# Nanobody mutations at the strand edge of an Agrilactobacillus Rieske domain protein

The surface covered by this nanobody (VHH) is made up of β-strands and adjoining loops from near the two ends of the target sequence, a Rieske domain-containing protein from Agrilactobacillus. It offers exposed backbone, aliphatic side chains and a few charged groups. All structures and binding changes described here are computational predictions, not experimental observations.

Target sequence: MADIPLKMGLEVQNGAQSMAIFKLSDTEVYAIGNICPHRQGPLADGMVTGKAVICPLHSWQISLLNGEPLLENAGKAGVPTYETIIEAGKLYVMVD

Starting nanobody: EVQLVESGGGLVQAGGSLRLSCVASGITLSGNQVAWYRQPPGNERDWVATIYLSLEIYADSVKGRFTVSRDNAKNTLYLQMNSLEPEDTATYYCWDENNRIWGQGTLVTVSS

Residues are numbered sequentially along each chain, not by an antibody scheme. In the starting model, binder CDR2 runs alongside the target strand containing L91 and V93, while binder Q33 in CDR1 and E97 in CDR3 meet the strand containing target Q13. Every mutation is in the binder. Each mutant is built on, and compared with, the incumbent, meaning the best design up to that point.

## L55I

The L55I mutant is predicted to bind the target more strongly. In CDR2, leucine rests against target V12, L91 and V93, whereas isoleucine keeps L91 and turns to I4 and I21. Binder L53 loses its contact with target L10, and binder S54 its contact with target I4. The gain may reflect a better fit to this hydrophobic patch, or the preference of β-branched residues for an extended backbone. L55I becomes the incumbent.

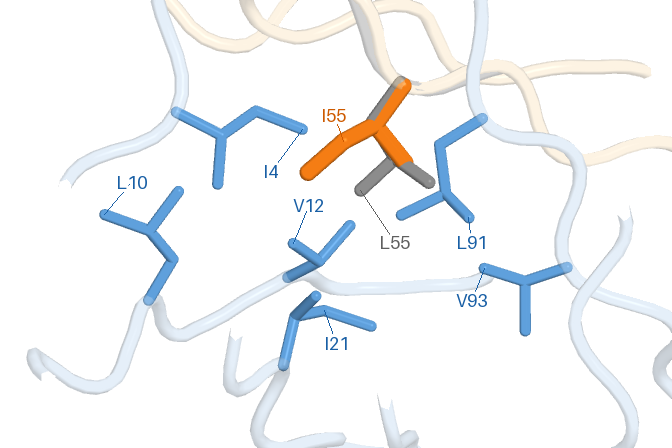
L55I, with the old side chain in gray, the new one in orange and target residues, including I4, I21 and L91, in blue. Each close-up shows one of several predicted models, with close polar atoms joined by dashes; the text follows the consensus of the predictions, so the two can differ.

## E97D

Incorporating E97D is expected to leave affinity about the same. The CDR3 glutamate lies against target Q13, which the shorter aspartate hardly reaches. Close packing here seems to matter little, at least while the charge is retained. The mutation is not kept.

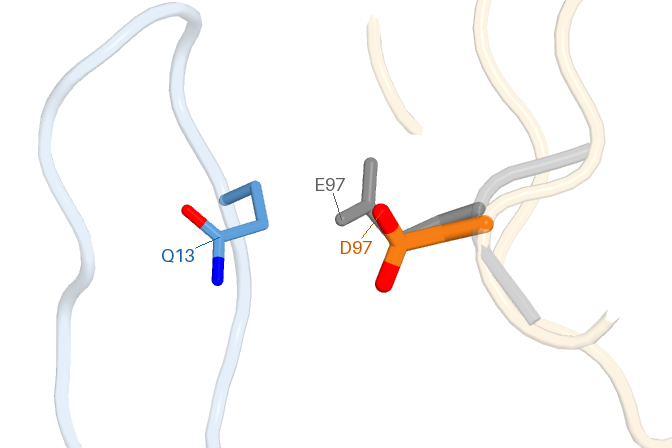
E97D beside target Q13.

## I55L/E97S

For I55L/E97S, predicted binding deteriorates sharply. Leucine retains target I4 and L91 but not I21, and serine makes no lasting contact in place of the glutamate on target Q13. Binder Y37 gains a hydrogen bond to the target G15 backbone, but binder E56 loses its backbone bond to target V93, and binder W47 and I57 lose packing on target G15 and M19, respectively. Undoing L55I probably contributes, although the serine's share cannot be separated.

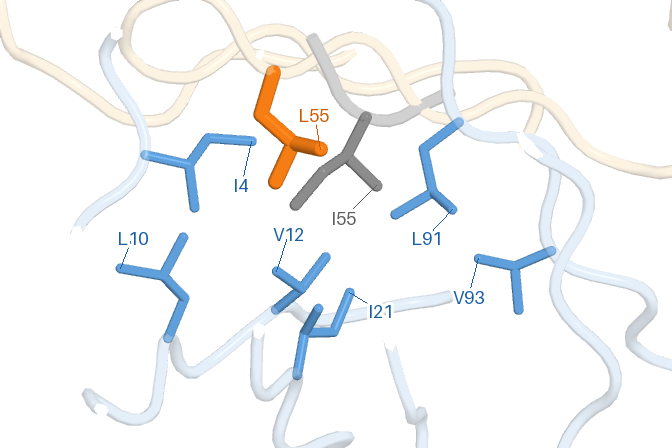
I55L among target I4, I21, L91 and neighboring residues.

## L53G/S54D

L53G/S54D gives a predicted loss of affinity. Glycine all but removes the packing of this CDR2 position on target D3. Serine 54 hydrogen-bonds to D3, whereas aspartate places a like charge beside it, while bonding to the backbone of target M1 and A2. New backbone bonds from binder Y58 and D60 to target V95 do not rescue the mutant. Charge repulsion and the added flexibility of glycine are both plausible causes.

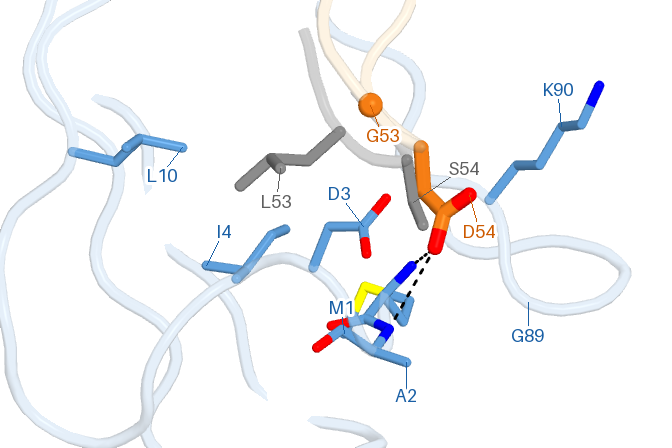
L53G and S54D near target M1, A2 and D3.

## Y52E/S54Y

With Y52E/S54Y, the modelled grip on the target is far worse. Glutamate 52 keeps target L10 but loses V12. Tyrosine 54 holds no stable contact, forfeiting the serine's hydrogen bonds to target M1, D3 and L91. The binder shifts, and its Y58 now pairs with the target L91 backbone. A bulky ring may not fit the serine's site, or a carboxylate may suit the aliphatic surface poorly.

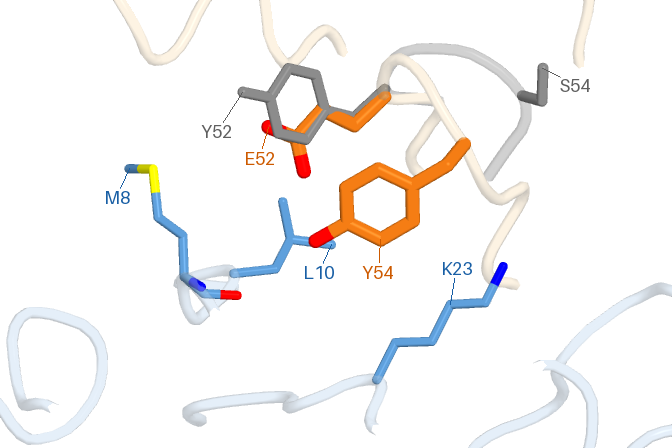
Y52E and S54Y with target M8, L10 and K23, the old binder being laid onto the new pose.

## I57V/A59R

All told, I57V/A59R is predicted to bind more strongly. In CDR2, the smaller valine keeps target M19 and V93 and gives up V12 and V95. Arginine only brushes target V95, where alanine has no persistent contact. Between them, binder Y58 gains backbone hydrogen bonds to target V93 and V95 and packs against M94, while binder Y52 loosens from target L10. Longer strand pairing is a likely source of the gain, though neither mutation can be credited alone. Both enter the incumbent.

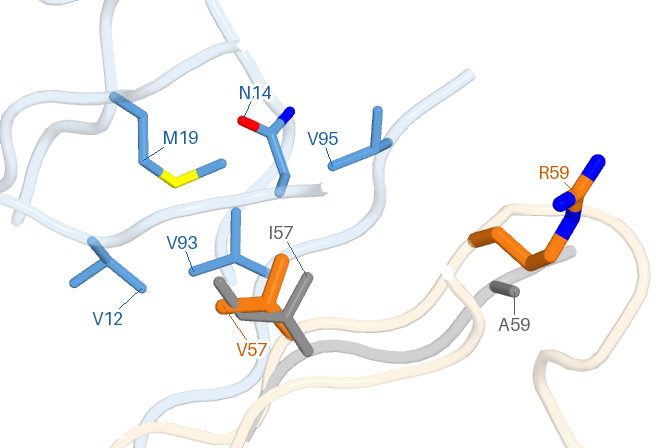
I57V and A59R with target V12, N14, M19, V93 and V95.

## S54H/R59N

Introducing S54H/R59N is expected to reduce affinity. Histidine preserves a hydrogen bond to target D3 and the backbone pairing with L91, and adds packing on D3 and K90, but loses the serine's bonding to the backbone of target M1 and D3. Asparagine, like arginine, only grazes target V95. The visible changes center on position 54, suggesting that a small hydroxyl suits this loop, but an effect of R59N is not excluded.

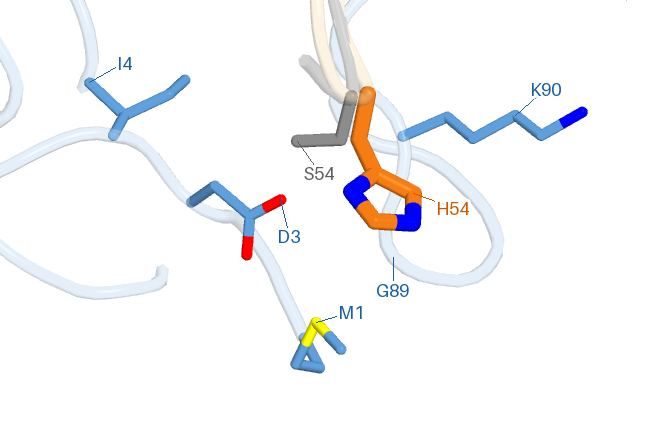
S54H with target M1, D3, I4, G89 and K90.

## Y52F

Relative to the incumbent, predicted binding of Y52F is essentially unchanged. Either ring makes only glancing contact with target L10, E11 and V12, so the hydroxyl appears to contribute little. Tyrosine is retained.

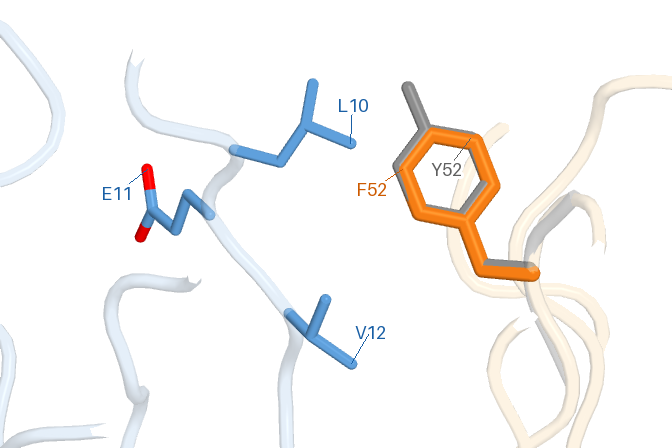
Y52F next to target L10, E11 and V12.

## I55V/Y58F

I55V/Y58F yields about the same predicted affinity. Valine keeps target I4 and L91 but falls short of I21, while binder T50 gains packing on target V12, and binder Y52 and L53 on target L10. Phenylalanine preserves the backbone pairing and the contact with target M94. The I21 contact thus seems dispensable, and β-branching, which valine shares with isoleucine, may matter more. Neither mutation is adopted.

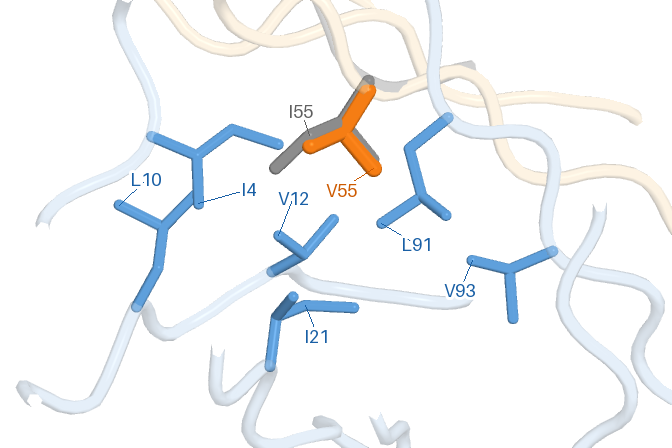
I55V facing target I4, I21, L91 and nearby residues.

## L53K

With L53K, the binder is predicted to hold the target about as well as before. Lysine packs against target D3, as leucine does, and also reaches L10. No salt bridge to D3 appears, which may be why the complementary charge brings no advantage. Leucine stays.

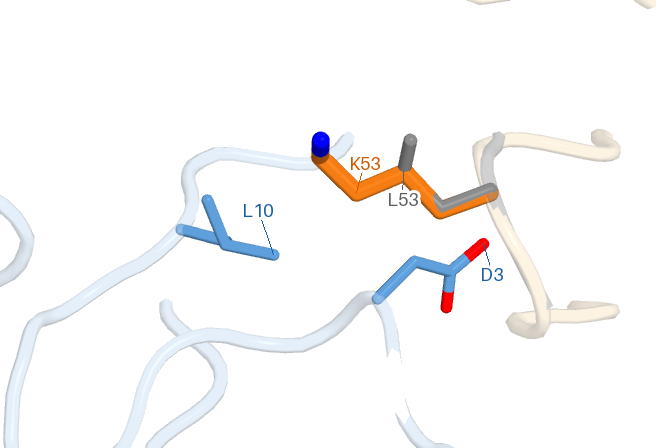
L53K with target D3 and L10.

## Y58F

On its own, Y58F is computed to bind much as the incumbent does. Backbone bonds to target V93 and V95 and packing on M94 persist. The ring adds a contact with target Y92, and binder T50 one with target V12. This position appears to work through its main chain and ring, with no need for the hydroxyl. The incumbent is unchanged.

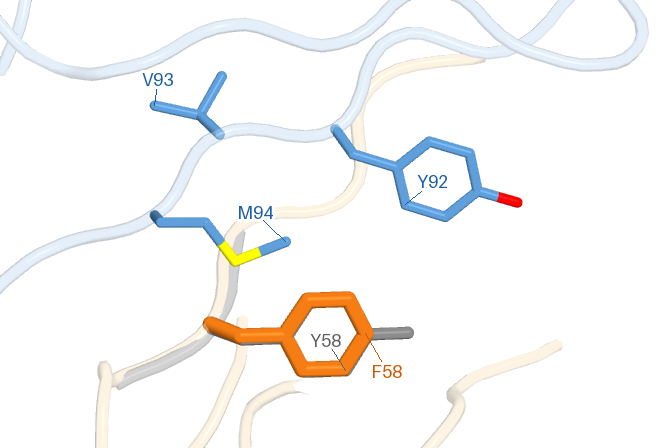
Y58F alongside target Y92, V93 and M94.

## T50L/L53W

Incorporating T50L/L53W is not expected to alter affinity appreciably. At CDR2 position 50, leucine trades the threonine's hydrogen bond to the target Q13 backbone for packing on V12 and N14. Tryptophan, despite its size, simply takes over the contact with target D3. Elsewhere, binder Q33 gains packing on target Q13 but loses its bond to the E11 backbone, and binder V57 leaves target M19. Gains and losses may cancel, and the pair is set aside.

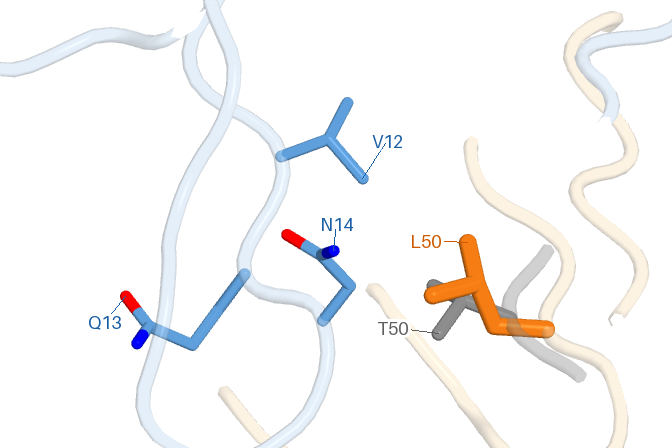
T50L against target V12, Q13 and N14.

## I55L/E97K

For I55L/E97K, modelled binding declines. Leucine contacts target V12 and L91 instead of I4, I21 and L91, and binder Y58 loses its packing on target M94. Lysine lies against target Q13 just as glutamate does. The result agrees with the earlier preference for isoleucine over leucine, although the charge reversal may also play a part.

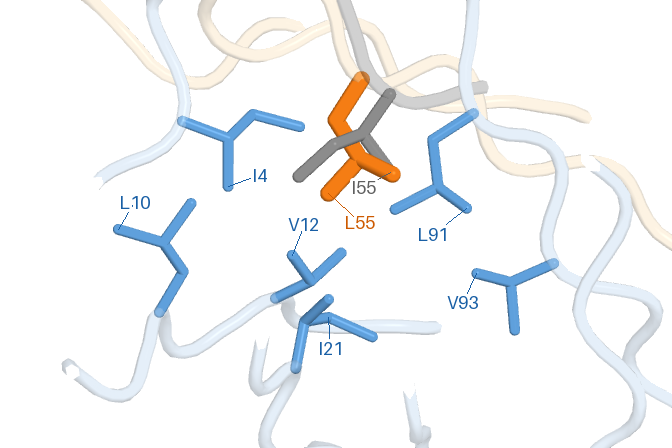
I55L with target I4, L10, V12, I21, L91 and V93.

## E56D

E56D leaves predicted affinity roughly level. The shorter CDR2 side chain maintains the salt bridge to target K90, the packing on Y92 and the backbone bonds to L91 and V93. Side-chain length seems unimportant here, and glutamate remains in the incumbent.

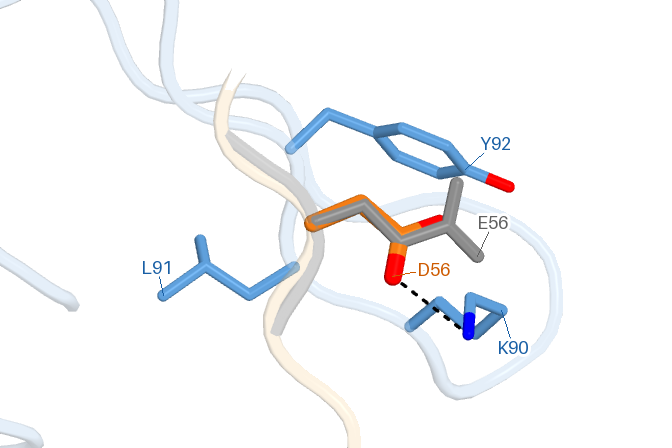
E56D with target K90, L91 and Y92.

## Q33S

With Q33S, the predicted hold on the target weakens. The CDR1 glutamine hydrogen-bonds to the backbone of target E11 and Q13 and packs against V12, whereas serine sustains none of these interactions. As this is a single mutation, the loss can be assigned to position 33, where a long polar side chain is probably needed to reach the target strand.

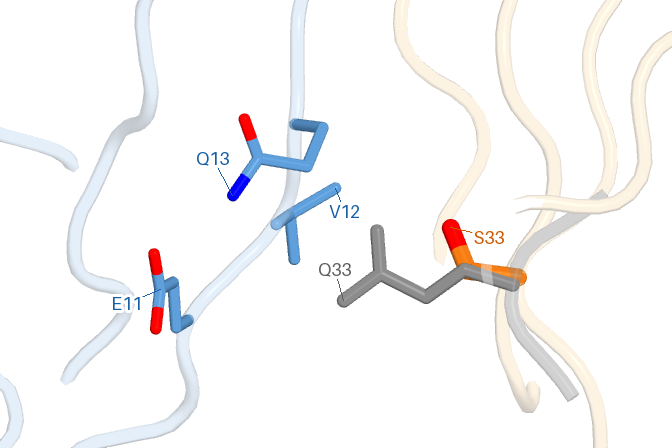
Q33S opposite target E11, V12 and Q13.

## T50V

Overall, T50V is predicted to bind more strongly. Replacing the hydroxyl with a methyl group removes the hydrogen bond to the target Q13 backbone and leaves only light contact with V12 and Q13, while binder Q33 gains packing on target Q13. These contacts do not fully explain the improvement. One possibility is that the bond does not repay the cost of desolvating the hydroxyl. T50V joins the incumbent.

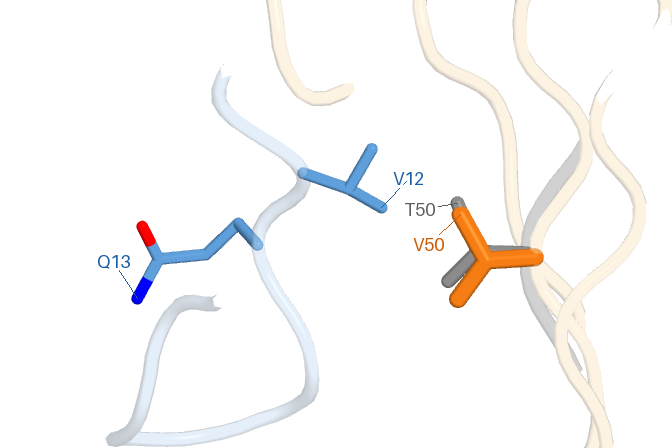
T50V near target V12 and Q13.

## E56Y

Introducing E56Y is expected to have little effect on affinity. The salt bridge to target K90 disappears, but the ring packs against K90 and Y92, and the backbone bonds to L91 and V93 remain. Either packing replaces the ion pair or the main chain does most of the work. The mutation is not carried forward.

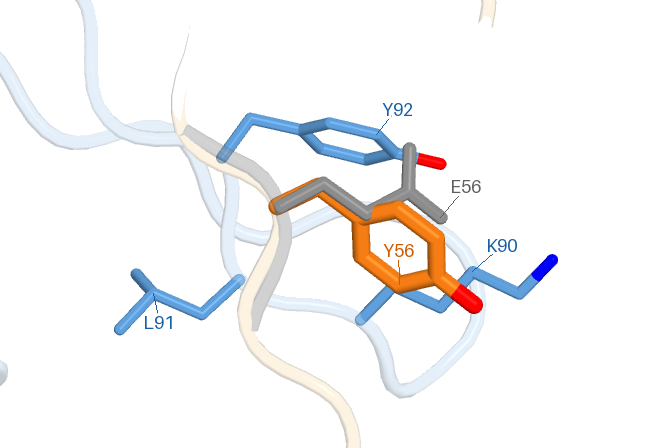
E56Y beside target K90, L91 and Y92.

## V50Q/L53Y

Against the incumbent, predicted binding of V50Q/L53Y falls steeply. Glutamine restores a hydrogen bond to the target Q13 backbone, and tyrosine keeps the contact with target D3. Binder Y37 and V57 gain contacts with target G15 and V95, respectively, but binder Y58 leaves target M94 and binder K63 loses a salt bridge to target E83. Because position 53 has accommodated lysine and, in a pair, tryptophan, the longer polar residue at 50 is the likelier cause, though it is not tested alone.

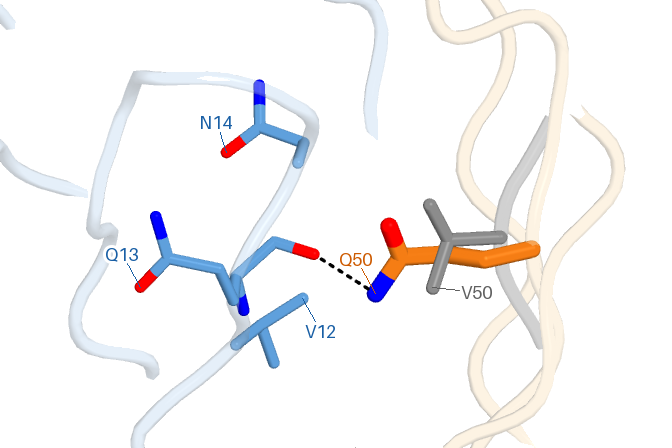
V50Q with target V12, Q13 and N14.

## I55D

I55D produces a large predicted loss of affinity. Isoleucine sits against target I4, I21 and L91, but with aspartate the complex cannot be modelled reliably, so no new contacts can be described. Burying a carboxylate among these aliphatic residues would be costly, which probably accounts for the result.

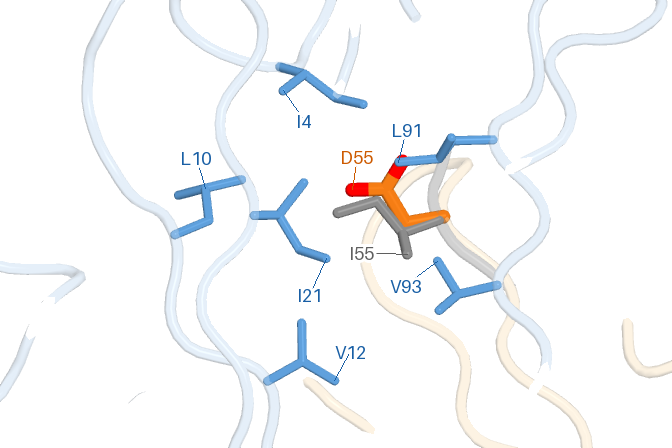
I55D with target I4, I21, L91 and their neighbors, the mutant being laid onto the earlier design's pose.

## T50V/L55I/I57V/A59R

The best design overall carries T50V/L55I/I57V/A59R. It is predicted to bind far more strongly than the starting nanobody, and its interface is modelled with confidence.

Final sequence: EVQLVESGGGLVQAGGSLRLSCVASGITLSGNQVAWYRQPPGNERDWVAVIYLSIEVYRDSVKGRFTVSRDNAKNTLYLQMNSLEPEDTATYYCWDENNRIWGQGTLVTVSS

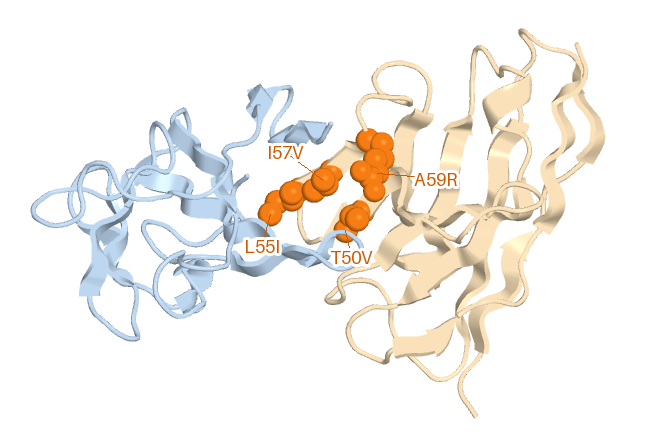
The final complex, with the target in pale blue, the binder in pale orange and the side chains that differ from the start as orange spheres.

## What the target asks of a binder

The predictions favor a binder that extends a target β-sheet. Binder S54, E56, Y58 and D60 pair through their backbones with target L91, V93 and V95. Between them, position 55 needs a hydrophobic residue for the patch around target I4 and L91, preferably the β-branched isoleucine or valine. Valine 57, adopted together with arginine 59, covers target M19 and V93.

Around this strand, the models favor glutamine at binder position 33 to reach the target Q13 backbone, and a small apolar residue at 50. Serine at 54 bonds to target M1 and D3, and every replacement fares worse, although each comes with a second mutation. In the framework, binder W47 covers target N14, G15 and V95, and binder K63 pairs with target E83, but neither is tested by mutation.

Other binder positions are more permissive in the predictions: 52 and 58 accept phenylalanine, 53 lysine, 56 aspartate or tyrosine, and 97 aspartate. The clearest things to avoid are a carboxylate at 55, leucine in place of isoleucine there, and shortening Q33 to serine. Paired mutations also argue against acidic or bulky residues at 54 and a long polar residue at 50. An added hydrogen bond or contact does not by itself signal stronger predicted binding.